The starting design is an 84-residue helical minibinder set against a DUF4174 domain-containing protein from Paracoccaceae.

Target sequence: MVVFGDSPEDPNFLRQMELLARDLPALELRDVVLVTDTDPEARGEWRTRLRPRGFSLVLMDKDLRPVIRKPLPWEVREIVAAIDKFPLRRQEILERNPAGR

Starting design: SELYPKYSAKAEKVIKNAPAPIRNVVREFMEQVGEQPISDGTIQMILQILRAMGLPEKLVQKLKKIIKELAREMRKARKAAGLN

The two are predicted to dock like this:
């Protein structure tokens, strides 16, 4: 998960950080890696690759391909529901719970 | 039970001059530590969030110590009380 803001004081960025903090165990359970970028001038790797405009929440599957981009903050409940539907995440869940056919 | 107020007061002293968004994040996370087991990975995530919000590294390290101590003491207290 990559969260972009225009500065460390970006209101949407700060709101997203507040929302994440409400249920970090849910994110950890799903092996979510948090990356933040509030410095457009540094032209970091993820900013160059994903080319955000202003605040941006980007969710990626384990192959580091972007799946979802949101222009506004999301609650942890919404983030984990989306991640649980990712193709590679869904396959991983099925392998942990061998419901054979 | 008295463990949470002690560590909550220590955390408040560290963040007393921090902006309100940072204070709210710390308060909510300290409540989570008091309500459920918290892993080292989760602790690293909250520290990453606080750094991203602009909390100086000196204060981040102080909070890290407080959070880790509370989490350890809460696990001990939960075990001594006949855990769930």
């Amino acid at each position: 998960m990559v969260v972009f803001g225009d500065s460390p004081e970006d209101p949407n960025f700060l709101r997203q950080m507040e929302l994440l903090a409400r249920d970090l165990p849910a994110l950890e359970l799903r092996d979510v890696v948090l990356v933040t970028d509030t410095d457009p001038e540094a032209r970091g790797e993820w900013r160059t690759r994903l080319r955000p405009r202003g605040f941006s929440l980007v969710l990626m599957d384990k192959d580091l391909r972007p799946v979802i981009r949101k222009p506004l903050p999301w609650e942890v409940r919404e983030i984990v529901a989306a991640i649980d539907k990712f193709p590679l995440r869904r396959q991983e869940i099925l392998e942990r719970n061998p419901a054979g056919r | 039970s008295e463990l949470y107020p002690k560590y909550s007061a220590k955390a408040e002293k560290v963040i007393k001059n921090a902006p309100a968004p940072i204070r709210n994040v710390v308060r909510e996370f300290m409540e989570q530590v008091g309500e459920q087991p918290i892993s080292d990975g989760t602790i690293q995530m909250i520290l990453q969030i606080l750094r991203a919000m602009g909390l100086p590294e000196k204060l981040v390290q102080k909070l890290k110590k407080i959070i880790k101590e509370l989490a350890r003491e809460m696990r001990k207290a939960r075990k001594a009380a006949g855990l769930n």

The binder's third helix lies along a nonpolar patch that includes target F13, M17, L24 and L34, while its second helix meets target E18, A21, R22 and L24. Every structure and binding verdict here comes from computation, not measurement. Each candidate is made from, and compared with, the best design so far, called the template. Residues belong to the binder unless marked as the target's.

Do you estimate that T42W+Q48F strengthens, weakens or preserves predicted binding?

Prediction: Weakens, by this estimate. Both edits remove hydrogen bonds from the third helix, those of T42 to target E28 and of Q48 to the backbone of target L34. The new rings still touch the target, but apparently cannot make up for these polar links. The salt bridge from binder E28 to target R22 also disappears.

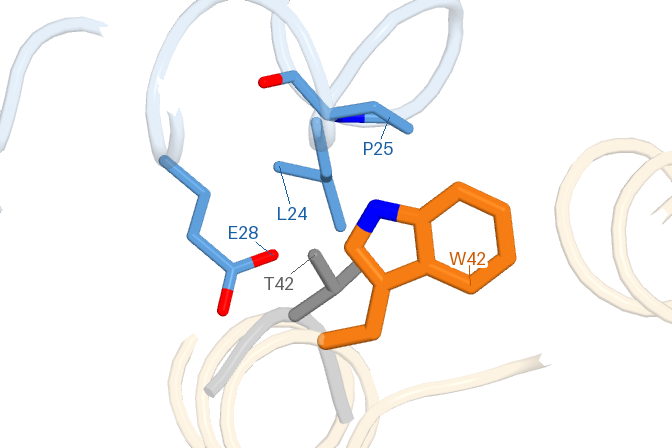
T42W beside target L24, P25 and E28, with the old side chain gray, the new one orange and target residues blue. Each close-up shows one of several predicted models, with close polar atoms joined by dashes; the discussion ignores those that don't recur across predictions.

Does G41E+A52W reduce the binder's modelled hold on the target?

Prediction: No, the hold is about the same. In the third helix, W52 reaches more of the nonpolar patch than alanine and hydrogen-bonds to target T36. However, E41 brings a like charge close to target E28, and Q48 loses target L34, so gains and costs may cancel.

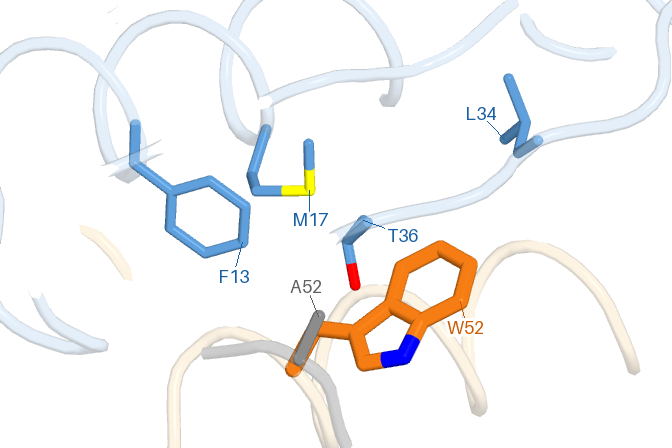
A52W among target F13, M17, L34 and T36.

Evaluate L55M+L83S: is the predicted binder better, worse or equivalent?

Prediction: Roughly equivalent. Position 55 in a loop and position 83 in the fourth helix make no lasting contact with the target before or after. The starting design remains the template.

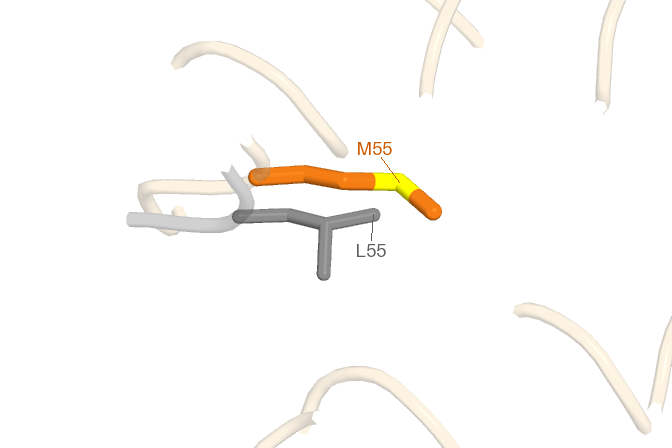
L55M, with no target residue near enough to draw.

Does computed binding get worse or better with V25A+E28S?

Prediction: Better, most likely, and this candidate becomes the template. In the second helix, A25 only grazes target E18 and A21, where valine rested against them, and S28 trades the salt bridge with target R22 for simple contact. P21 now meets target L14, and N24 meets target E18. Smaller side chains may let the helix settle closer, though neither edit can be credited alone.

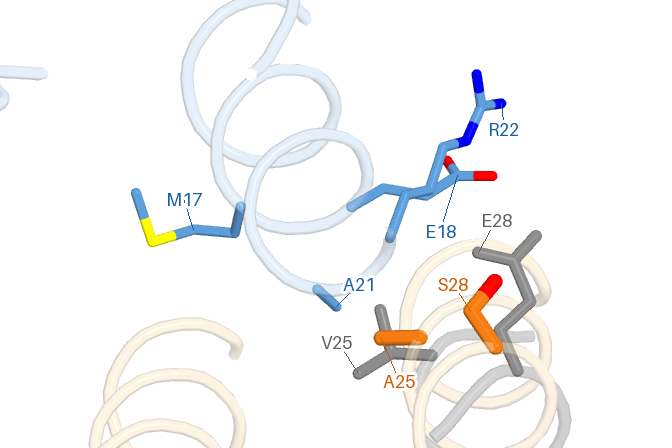
V25A+E28S facing target M17, E18, A21 and R22.

Is S28W+Q32E expected to bind less or more avidly than the template?

Prediction: Less avidly. W28 keeps serine's contact with target R22 and adds target E18. Further along the second helix, Q32 hydrogen-bonds to the backbone of target A21, R22 and L24, whereas E32 bonds at target D23 and L24. Glutamate lacks the amide's hydrogen-bond donor and sits near the negative target D23, a plausible cost, although the tryptophan's bulk may contribute.

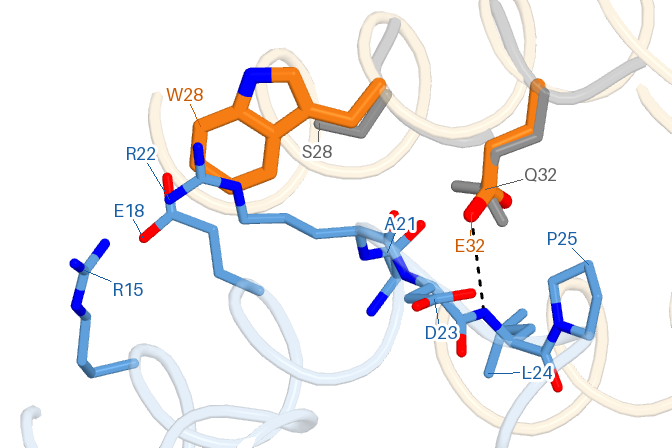
S28W+Q32E near target E18, A21, R22, D23 and L24.

Suppose Q32E+T42Y is introduced: what happens to predicted binding?

Prediction: Binding decreases sharply. E32 replaces glutamine's backbone bonds with a link to the backbone of target D23. Y42 touches target L24 and P25 as threonine does, but I46 loses target L24 and I49 loses target L20. The ring may displace the third helix just as the second loses its anchoring.

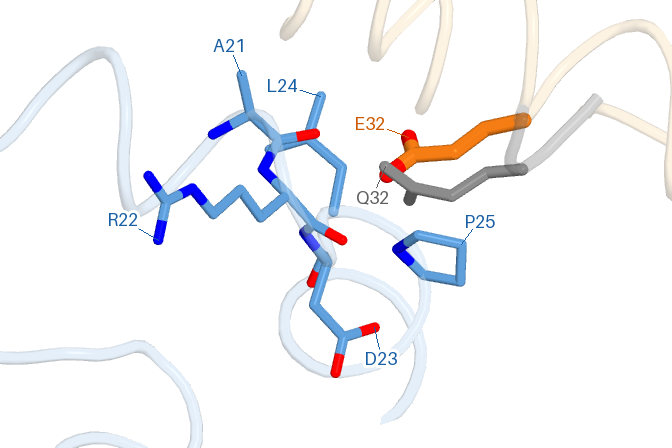
Q32E beside target A21, R22, D23, L24 and P25.

What is your best estimate: does E2A strengthen, weaken or preserve computed binding?

Prediction: Strengthens, by this estimate, so E2A joins the template. Position 2, in the first helix, has no stable contact with the target as either glutamate or alanine. The contacts do not explain the gain.

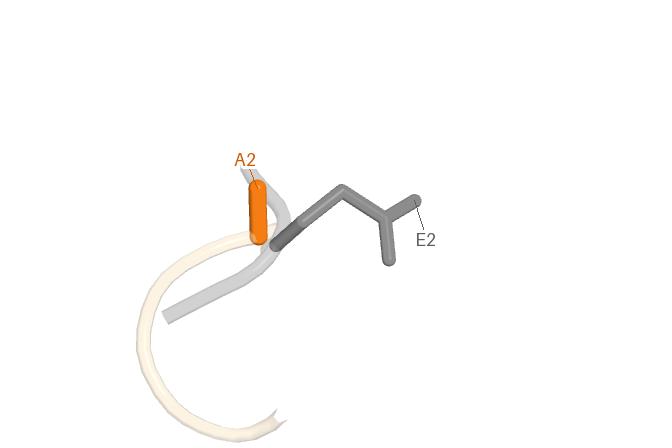
E2A, with no target residue within drawing range.

Is P5K+G41A predicted to loosen the binder's hold?

Prediction: No, the hold becomes firmer, and both edits are carried forward. A41 gives the third helix a contact with target E28 that glycine lacks, while position 5 stays off the interface. Replacing proline and glycine could also steady their helices, but the two contributions are not separated.

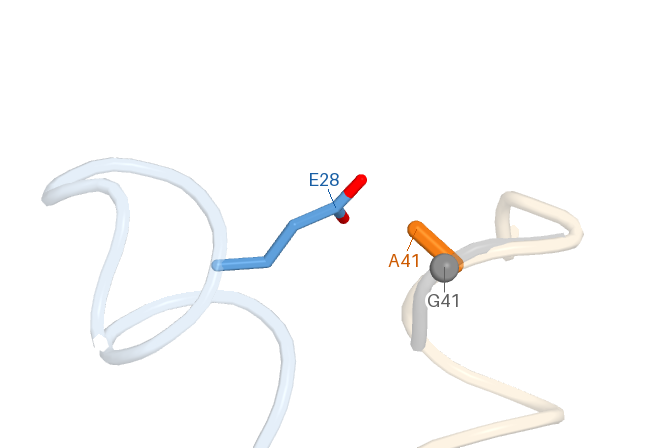
G41A next to target E28.

Evaluate N24Y: better, worse or equivalent in predicted binding?

Prediction: About equivalent, so the template keeps N24. This second-helix asparagine both touches and hydrogen-bonds to target E18, so the question there is whether the bond matters, and it is taken up again below.

Correction of order aside, each candidate is judged against the same template here; the one that precedes N24Y is A25R+S39M. Is it a better, worse or equivalent predicted binder?

Prediction: A far worse binder. R25 forms a salt bridge with target E18, which alanine only brushes, but N24 loses that residue and P21 loses target L14, suggesting that arginine crowds the second helix. In the loop, M39 bonds to target E28 through backbone in place of serine's hydrogen bond, and may share the blame.

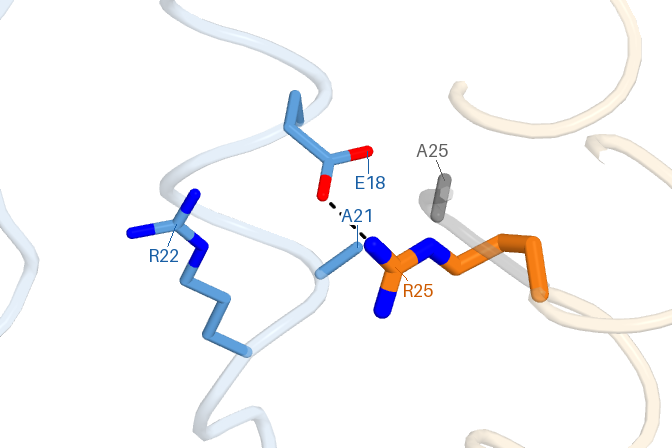
A25R facing target E18, A21 and R22.

Returning to N24Y, why does modelled binding get neither worse nor better?

Prediction: Most likely, little is lost. Y24 gives up the hydrogen bond but still rests against target E18. Either that bond contributes little or the ring's broader surface compensates for it.

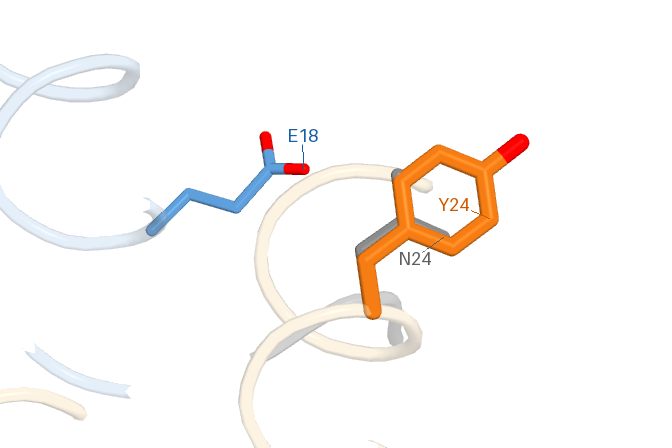
N24Y beside target E18.

Would Q61E be predicted to bind less or more avidly than the template?

Prediction: About equally avidly. Neither glutamine nor glutamate at this fourth-helix position engages the target, which probably explains why the added charge matters so little.

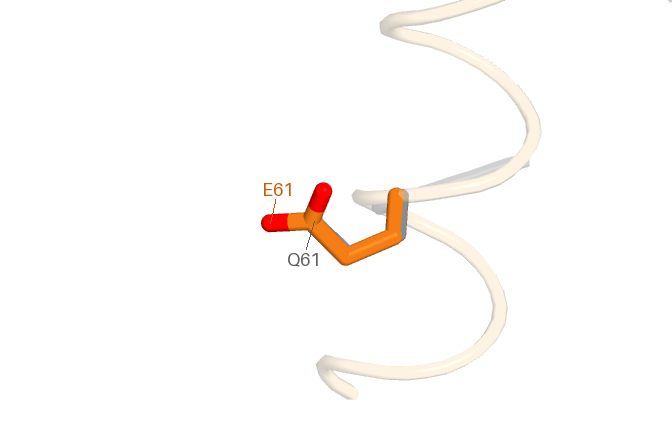
Q61E, with no target residue close enough to show.

If M45L is introduced, what happens to computed binding?

Prediction: Binding stays about level. In the third helix, M45 lies against target L24 and L27, while leucine lies against target L24 and L34. One nonpolar contact seems to substitute for another, and the template keeps methionine.

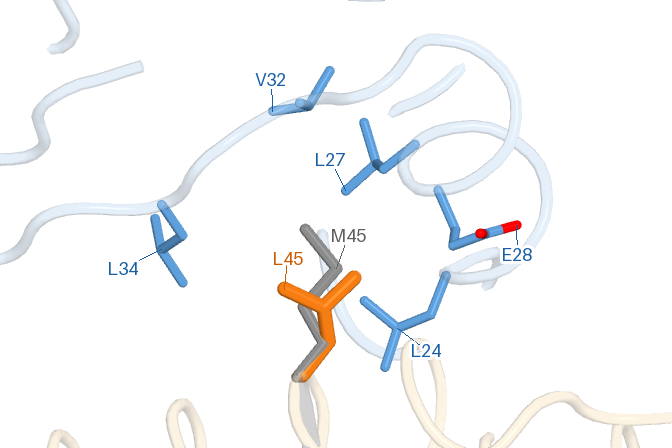
M45L among target L24, L27, E28, V32 and L34.

Would you estimate that Q44E+M45L strengthens, weakens or preserves modelled binding?

Prediction: Roughly preserves it, by this estimate. L45 again exchanges target L27 for target L34. Its helix neighbor at position 44 makes no persistent contact as amide or acid, and adds no evident effect.

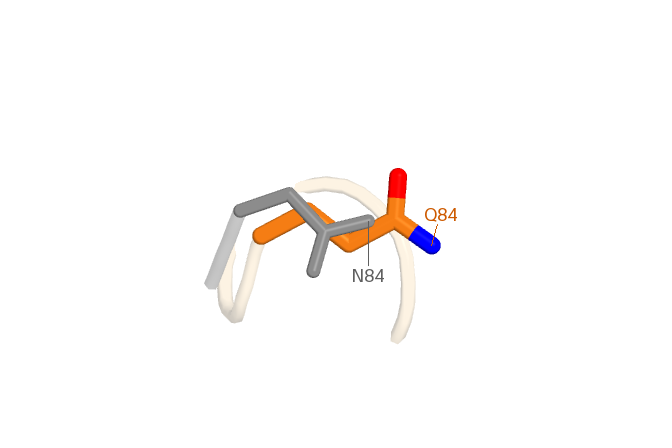
N84Q, the edit considered next, with no target residue near enough to draw.

Does N84Q, which in order of testing falls just before Q44E+M45L, reduce the predicted hold?

Prediction: No, the hold is essentially unaffected. The binder's last residue has no regular contact with the target, and lengthening its amide side chain creates none. Neither candidate changes the template.

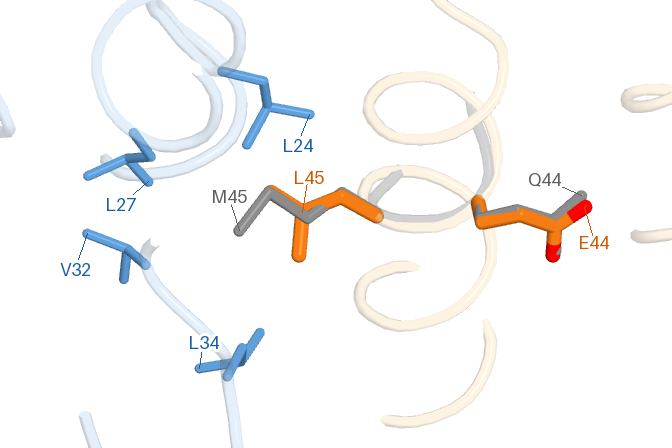
Q44E+M45L near target L24, L27, V32 and L34.

Evaluate F29W+Q48F: is the modelled binder better, worse or equivalent?

Prediction: A much worse binder. In the second helix, W29 touches target L24 as phenylalanine does. F48 reaches target T36 but gives up the backbone hydrogen bond to target L34, and Q36 loses target P25. Both candidates carrying Q48F fare poorly, which casts suspicion on it, though it is never tried alone.

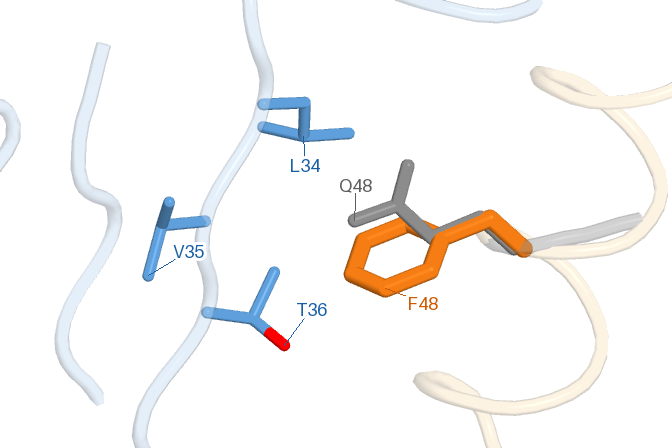
Q48F beside target L34, V35 and T36.

With Q36I+S39Y, is binding expected to get worse or better?

Prediction: Most likely neither. In the loop before the third helix, I36 keeps glutamine's contact with target P25, while Y39 loses serine's hydrogen bond to target E28 and leaves the interface. That bond appears dispensable, unless isoleucine offsets its loss.

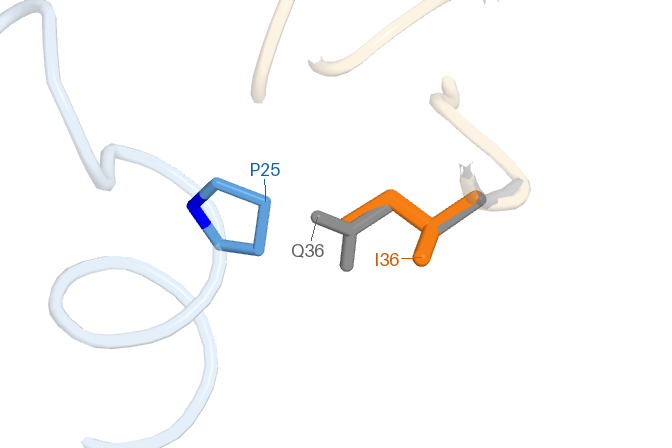
Q36I next to target P25.

Is the S28E candidate computed to bind less or more avidly than the template?

Prediction: About equally avidly. The restored glutamate touches target R22 as serine does, without regaining the salt bridge, and P21 loses target L14. This hints that V25A matters more than E28S in their joint gain, although the template has changed since.

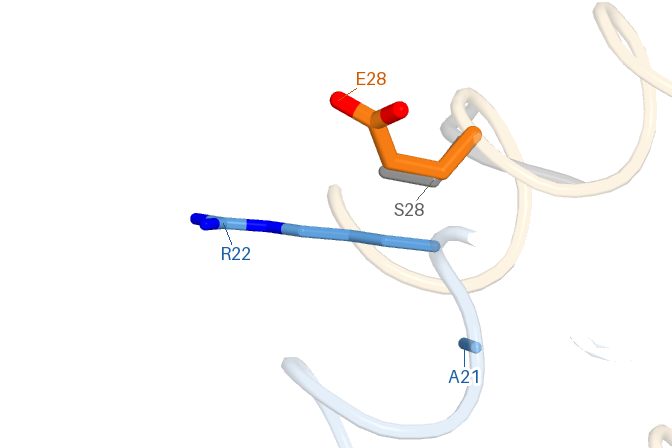
S28E facing target A21 and R22.

What happens to predicted binding when F29Y+A52G is introduced?

Prediction: Binding decreases. Y29 retains the contact with target L24. G52 lacks the methyl group that rests on target F13 and T36 and only skims target P8 and F13, while I49 loses target L24. Poorer packing and a more flexible third helix are plausible causes, as is a hydroxyl near the nonpolar patch.

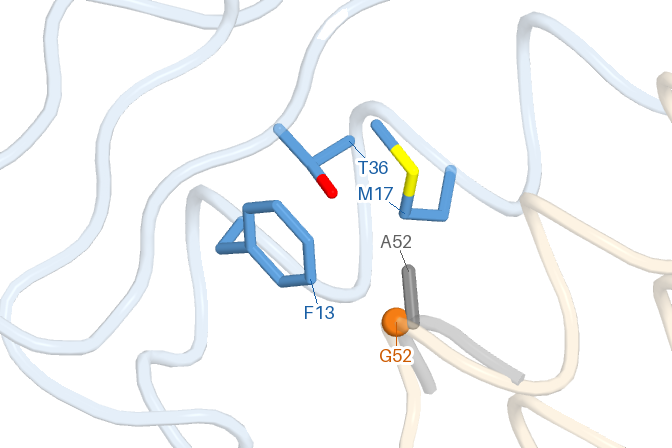
A52G near target F13, M17 and T36.

The best design overall carries E2A+P5K+V25A+E28S+G41A. It is predicted to bind far better than the start, and its modelled interface is confident.

Final sequence: SALYKKYSAKAEKVIKNAPAPIRNAVRSFMEQVGEQPISDATIQMILQILRAMGLPEKLVQKLKKIIKELAREMRKARKAAGLN

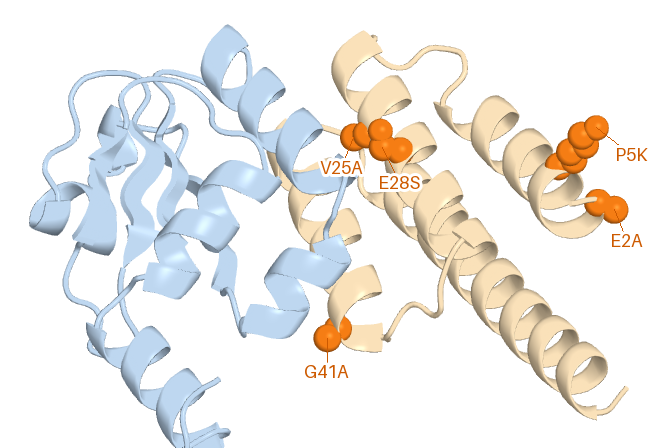
The whole final complex, with the target pale blue, the binder pale orange and side chains that differ from the start as orange spheres.

For this target, the predictions favor a nonpolar core with polar anchors around it. F29, T42, M45, I46 and I49 gather around target L24, while I49, A52 and M53 cover target F13, L14, M17 and L34. Leucine serves about as well at position 45, and position 52 seems to accept alanine or tryptophan. The favored anchors are Q32 and Q48, neutral amides that bond to the target's backbone, and T42, which bonds to target E28.

The predictions also favor alanine at positions 25 and 41 and, away from the interface, A2 and perhaps K5. Positions 24, 36 and 39 appear more tolerant. The things to avoid, all inferred from paired edits, are arginine at 25, larger rings at 28 or 29, an acid at 32 beside target D23, aromatic residues at 42 or 48, and glycine at 52.